The target is a protein annotated as an aspartyl-tRNA amidotransferase from candidate phyla bacteria, and the sequence used here may be just one domain of it. The site lies across several helices, where charged and polar side chains mix with a few hydrophobic ones.

Target sequence: MSLLETLRIDMKTAIKAGNTDIVQILKIVLATIQNAQISSDKELTDTDIQKILRKETNKIEDSISQYSKMGRKDLVKSEKKDLEIMRKYLPELMNDKEIKEVVSKKITQLGVKDIKEIGKVMGVVMKELNGKADGNSVRNIVQEMLNNG

The binder is a 92-residue minibinder with this starting sequence: MSRRFGYRYYRYAAAIRLLQDFSDSRYAQRYADLLQFAVDEGDEERAEELFDRALEVLSALVAASGDDGGPSLTPDDFRRFFEEDEERYLSQ

In silico complex, binder last:
């Protein structure tokens, strides 16, 4: 079952259950996906939709940061609930240990040992980990491994 | 004063007001709050980024309401709307 179908089914379920928090989020998510599909020449894949959902969660995380600066703990709490709903549809981001395992394999496969070649490593690693890991975490780990190696 | 943004201030204020009209949408209120906060701090780059996001949010909000007979509106449609409103203000 596709991610889009899952979102649509969960929206219908939330409407029947009267869960307005979930309905509000999924309405916007589905509309955003529809707008992106209209702009695309091809059918959006689950990976494409995951990227859209990831962008939306990044926006929620940004609002949490801003509401914290404003001293609005009530709005931070509300935004964190929205974030939890969105996480259901996204794979967990890889932790540093998992990222290190992938990076180590790619460094070995590429035969790279010099920090001067970090771009070569980042290109290959980010292509494989696209959407699965925090980009800054990946870069920091690659730098650490190339410097210690 | 809020004049740091020049004439772009008017489009941000208009977008904030329109987002606030979606009073039942936490999503709309989020972006109204964030854009207003960026404007109040004079953060020009952040305000323009949030304005672009507001155009997308407004388009999505209208699309979510589309079965009520309203026409579909793109982010570019909203941009043109705010730019025309701004021009009317500047021509006084």
């Amino acid at each position: 079952m596709s991610l889009l179908e899952t979102l649509r089914i969960d929206m219908k379920t939330a409407i029947k259950a009267g869960n307005t928090d979930i309905v509000q989020i999924l309405k916007i998510v589905l509309a955003t996906i529809q707008n992106a599909q209209i702009s695309s020449d091809k059918e959006l894949t689950d990976t494409d939709i995951q990227k859209i959902l990831r962008k939306e969660t990044n926006k929620i995380e940004d609002s949490i940061s801003q509401y914290s600066k404003m001293g609005r703990k009530d709005l931070v709490k509300s935004e964190k609930k929205d974030l939890e709903i969105m996480r259901k549809y996204l794979p967990e981001l890889m932790n540093d240990k998992e990222i290190k395992e992938v990076v180590s394999k790619k460094i070995t496969q590429l035969g790279v040992k010099d920090i001067k070649e970090i771009g070569k490593v980042m290109g290959v690693v980010m292509k494989e980990l696209n959407g699965k890991a925090d980009g800054n975490s990946v870069r920091n780990i690659v730098q650490e491994m190339l410097n210690n190696g | 004063m809020s004049r740091r943004f020049g004439y772009r201030y008017y489009r941000y204020a208009a977008a904030i007001r329109l987002l606030q009209d979606f009073s039942d949408s936490r999503y709309a209120q989020r972006y109204a709050d964030l854009l207003q906060f960026a404007v109040d701090e004079g953060d020009e780059e952040r305000a323009e980024e949030l304005f672009d996001r507001a155009l997308e949010v407004l388009s999505a909000l209208v699309a979510a309401s589309g079965d009520d007979g309203g026409p579909s509106l793109t982010p570019d449609d909203f941009r043109r709307f705010f730019e025309e409103d701004e021009e009317r203000y500047l021509s006084q």

Structures and outcomes alike are computed, not measured, with each change judged by how a prediction rates the interface. Every round alters the best design so far, and only improvements are carried forward.

Round 1 makes the substitution R53G in the binder's third helix. The starting design cannot be placed reliably on the target, so Arg53 has no known partners. The change is predicted to boost binding greatly and is kept. Gly53 makes no lasting contact, so the gain is indirect. Perhaps removing a long, positive side chain near the target's Lys59 lets the helix settle.

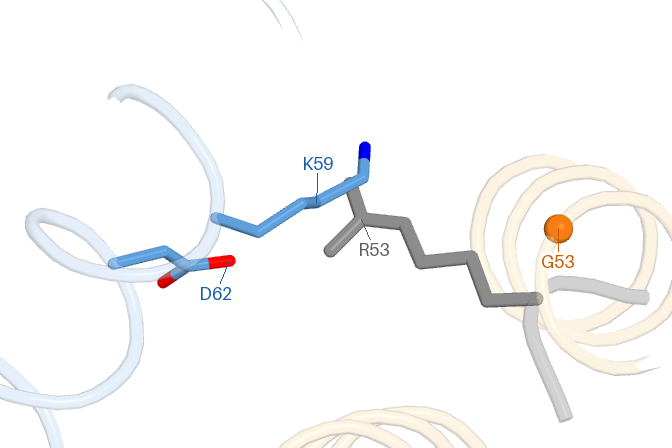
R53G near the target's Lys59 and Asp62, with the old side chain in gray, the new one in orange and target residues in blue. Here and below, any dashes link polar atoms that lie close in one sampled model; the description keeps to bonds found in a majority of the models.

Round 2 tries L90A in the binder's fourth helix, where Leu90 has no regular partner on the target. Predicted binding stays about level. Ala90 is equally uninvolved, which suggests that this position lies outside the interface.

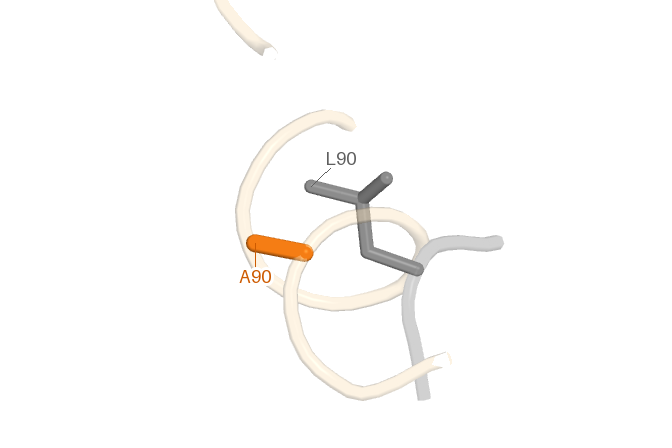
L90A, with no target residue close enough to be drawn.

In round 3, F37Y alters a ring in the binder's second helix that rests against the target's Gln66, Tyr67 and Met70. The modelled interaction gets weaker. Tyr37 still meets Gln66 and Met70 but loses Tyr67. The added hydroxyl finds no hydrogen bond on the target and probably shifts the ring out of a better fit.

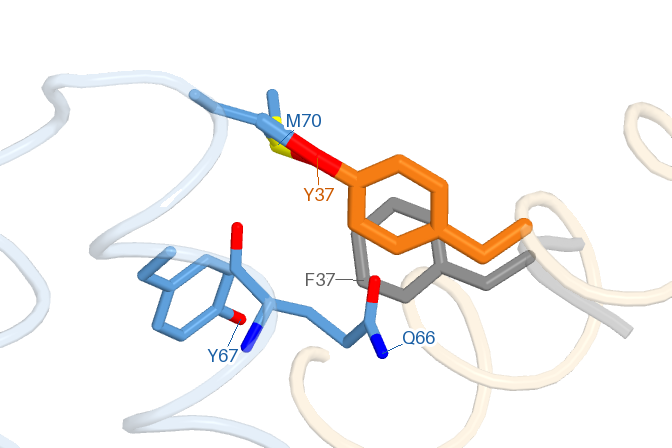
F37Y beside the target's Gln66, Tyr67 and Met70.

Round 4 brings R26K, also in the second helix. Arg26 forms salt bridges with the target's Asp21 and Asp82 and lies against its Ser78. This substitution is predicted to diminish binding. Lys26 keeps the bridge to Asp82 and hydrogen-bonds to the side chain and backbone of Ser78, but lets go of Asp21. Arginine's broad guanidinium group can apparently span carboxylates that lysine's single amine cannot.

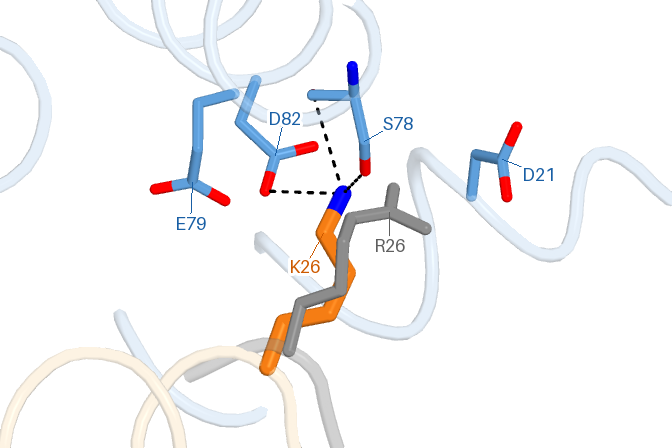
R26K among the target's Asp21, Ser78, Glu79 and Asp82.

Round 5 combines R46T and A64L in the third helix. Arg46 pairs with the target's Asp62, while Ala64 sits against its Lys27. The modelled interaction becomes far weaker, and the binder no longer has a dependable placement. Leucine may be too bulky for the space, and threonine cannot form the salt bridge, but this round cannot separate the two effects.

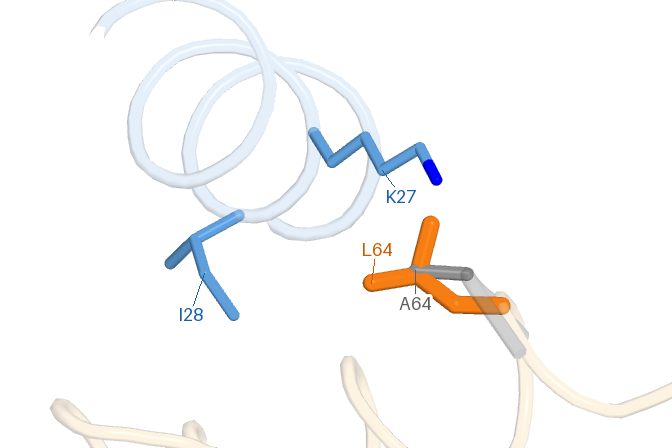
A64L next to the target's Lys27 and Ile28.

In round 6, E49R reverses the charge of a third-helix residue that forms a salt bridge with the target's Lys59. The prediction hardly moves. Arg49 has no persistent contact, so the bridge seems dispensable, perhaps because water competes well for exposed charges.

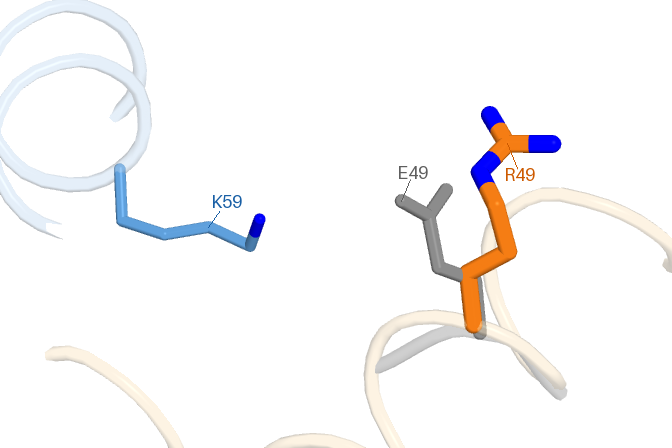
E49R near the target's Lys59.

Round 7 tests D33H in the second helix, where Asp33 both hydrogen-bonds to the target's Tyr67 and leans on it. The modelled interaction is essentially unchanged. His33 does the same things, which suggests that this spot can use a polar partner without needing a negative charge.

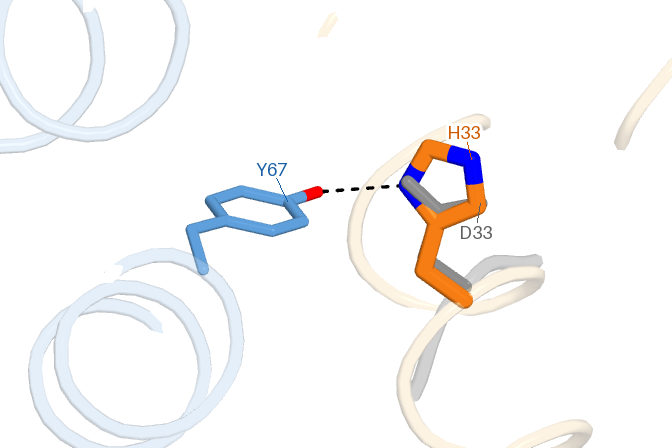
D33H beside the target's Tyr67.

Round 8 makes R46N, replacing the arginine that pairs with the target's Asp62. Binding is predicted to remain much the same. Asn46 gives up the bridge and only grazes the target's Lys59. The bridge therefore looks unnecessary in this design, and its loss alone is an unlikely explanation for round 5.

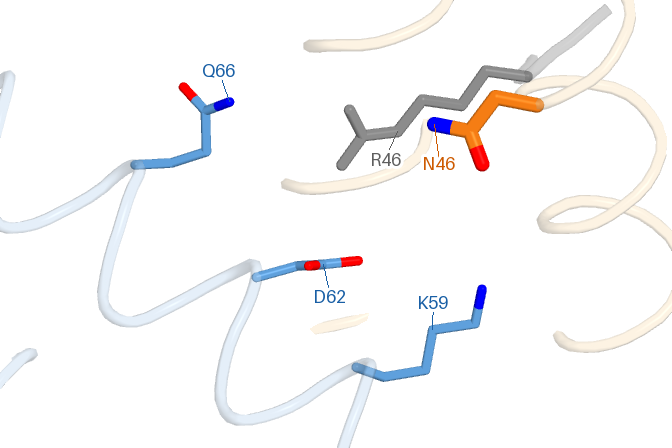
R46N with the target's Lys59, Asp62 and Gln66.

Round 9 introduces Q29R in the second helix, where Gln29 just brushes the target's Tyr67. The modelled interaction gets stronger, and this becomes the best design so far. Arg29 forms a salt bridge with the target's Glu79. Nearby, the binder's Arg26 gains a hydrogen bond to the target's Gln24 and moves off its Ser78. The likely benefit is a long, positive side chain reaching into an acidic patch that glutamine left unused.

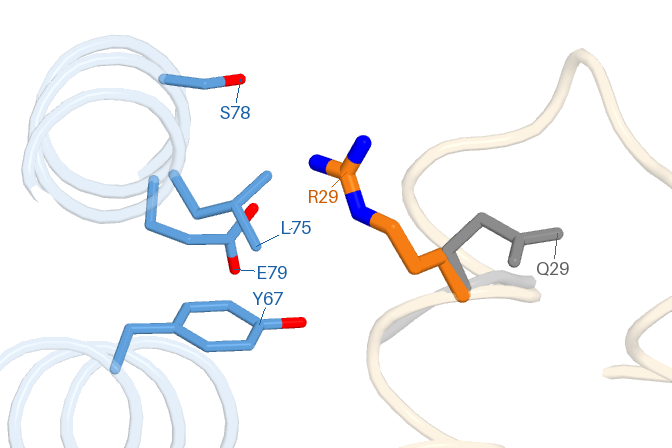
Q29R among the target's Tyr67, Leu75, Ser78 and Glu79.

In round 10, R46M replaces the binder's Arg46, again paired with the target's Asp62. The substitution is predicted to diminish binding. Met46 holds no lasting contact. Since asparagine also lost the bridge, at no evident cost, a hydrophobic side chain may simply suit this polar spot poorly. The comparison is imperfect, however, because the binder now carries Arg29.

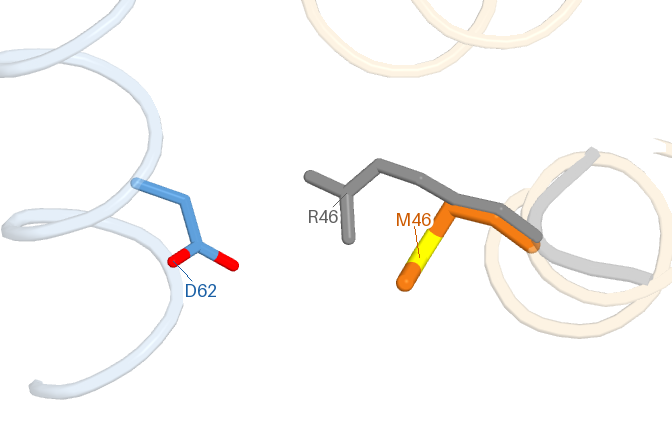
R46M near the target's Asp62.

Round 11 makes S59A in the third helix, where the binder's Ser59 hydrogen-bonds to the target's Asn35. Predicted binding holds steady. Ala59 still bonds to Asn35, using its backbone, which may be why the hydroxyl is not missed.

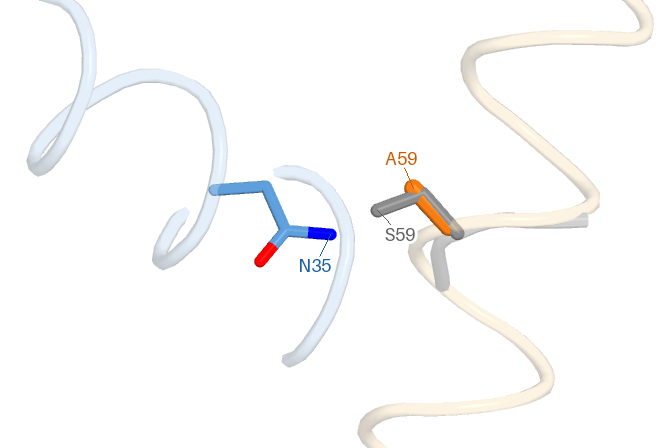
S59A beside the target's Asn35.

Round 12 tries Y31F in the second helix. Tyr31 hydrogen-bonds to the target's Glu56 and lays its ring against the target's Lys59. The modelled interaction gets much weaker. Phe31 retains the contact with Lys59 but cannot bond to Glu56. Because only a hydroxyl is removed, that hydrogen bond is very likely an anchor. Compare round 3, where adding the same group was unfavorable: its value seems to depend on having a partner.

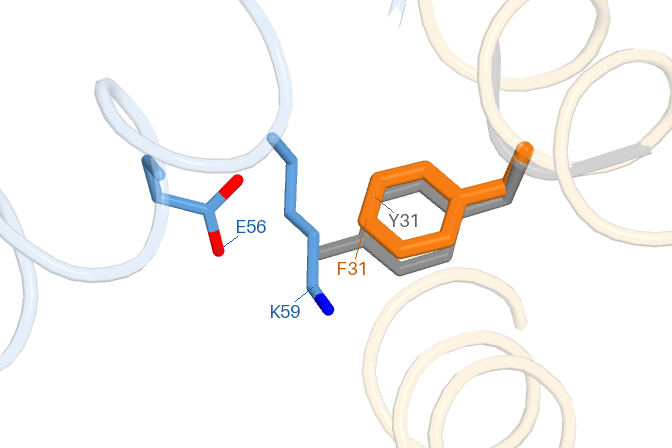
Y31F with the target's Glu56 and Lys59.

In round 13, E41F changes a second-helix residue in only glancing contact with the target's Gln66. No real difference in binding is predicted. Phe41 skims Gln66 just as lightly, so the ring seems to find little surface to cover.

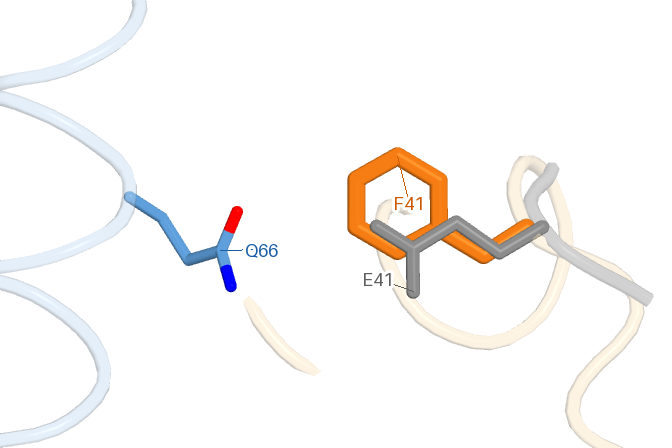
E41F near the target's Gln66.

Round 14 pairs E49M with A64T. The binder's Glu49 bridges to the target's Lys59, and its Ala64 touches the target's Lys27. Together they leave the modelled interaction about where it was. Met49 drops out of contact, consistent with the dispensable bridge of round 6, while Thr64 stays against Lys27. Position 64 thus appears to accept a modest increase in size. That makes leucine's bulk a plausible, though unproven, cause of the result in round 5.

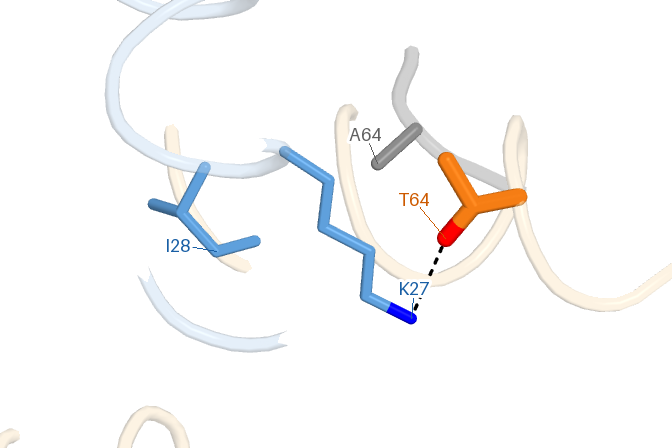
A64T next to the target's Lys27 and Ile28.

Round 15 makes L34P in the second helix, where Leu34 nestles against the target's Lys59, Asp62 and Ser63. This is predicted to diminish binding sharply, and the binder's position on the target becomes uncertain. Proline lacks the backbone NH that a helix needs, so it probably distorts this one as well as removing leucine's contacts.

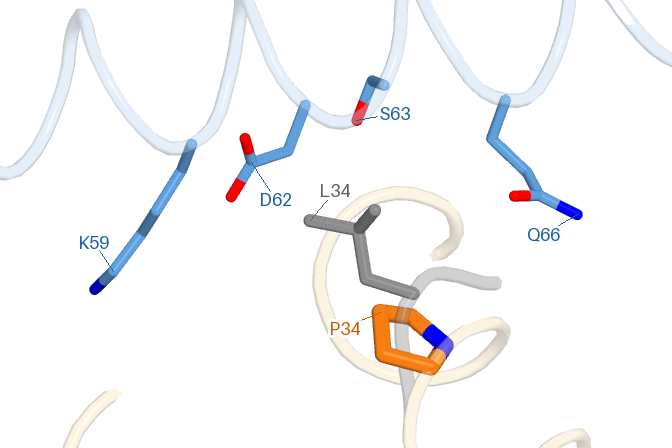
L34P with the target's Lys59, Asp62, Ser63 and Gln66.

Round 16 combines Y27E in the second helix with A63L in the third. Tyr27 lies against the target's Ile25, Ile28 and Glu56, while Ala63 scarcely reaches its Ala31. The pair is predicted to boost binding, and both are kept. Leu63 now covers the target's Ala31 and Gln34. Glu27 still touches Ile28 but loses Ile25 and brings a negative charge close to the target's Glu56. Elsewhere, the binder's Arg26 and Arg30 gain close contact with the target's Asp82 and Ser63, respectively. Leucine filling spare room is an appealing explanation, but neither substitution is tested alone, so neither can take the credit.

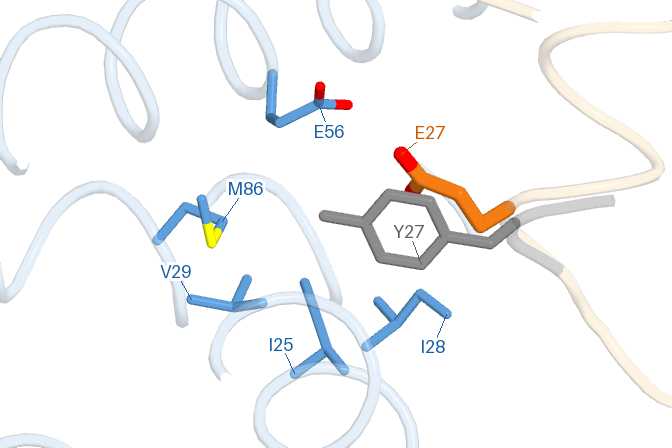
Y27E among the target's Ile25, Ile28, Val29, Glu56 and Met86.

The best design overall carries R53G, Q29R, Y27E and A63L. Its modelled interaction is far stronger than that of the start, and its interface is predicted with confidence.

Final sequence: MSRRFGYRYYRYAAAIRLLQDFSDSREARRYADLLQFAVDEGDEERAEELFDGALEVLSALVLASGDDGGPSLTPDDFRRFFEEDEERYLSQ

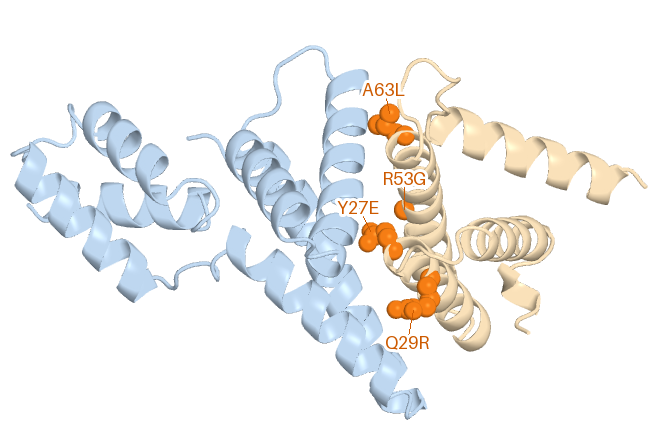
The final complex, with the target in pale blue, the binder in pale orange and side chains that differ from the start as orange spheres.

For this target, the predictions favor an unbroken second helix that presents arginines to the acidic patch of Asp21, Glu79 and Asp82. Arginine is preferred to lysine at binder position 26 and to glutamine at 29, and the untested Arg30 also bridges to this patch. The same helix should offer tyrosine at 31 for the target's Glu56, leucine at 34 against its Lys59, Asp62 and Ser63, and phenylalanine at 37 by its Gln66. At binder position 33, either aspartate or histidine serves the target's Tyr67.

On the third helix, the predictions favor glycine over arginine at 53 and a small side chain at 64, facing the target's Lys27. Leucine at 63 is supported only in combination with glutamate at 27. Binder positions 41, 49, 59 and 90 tolerate the changes tried, and 46 appears to do best with a polar residue. The changes to avoid are proline at 34, removing the hydroxyl at 31, adding one at 37, lysine at 26, methionine at 46, and threonine at 46 together with leucine at 64.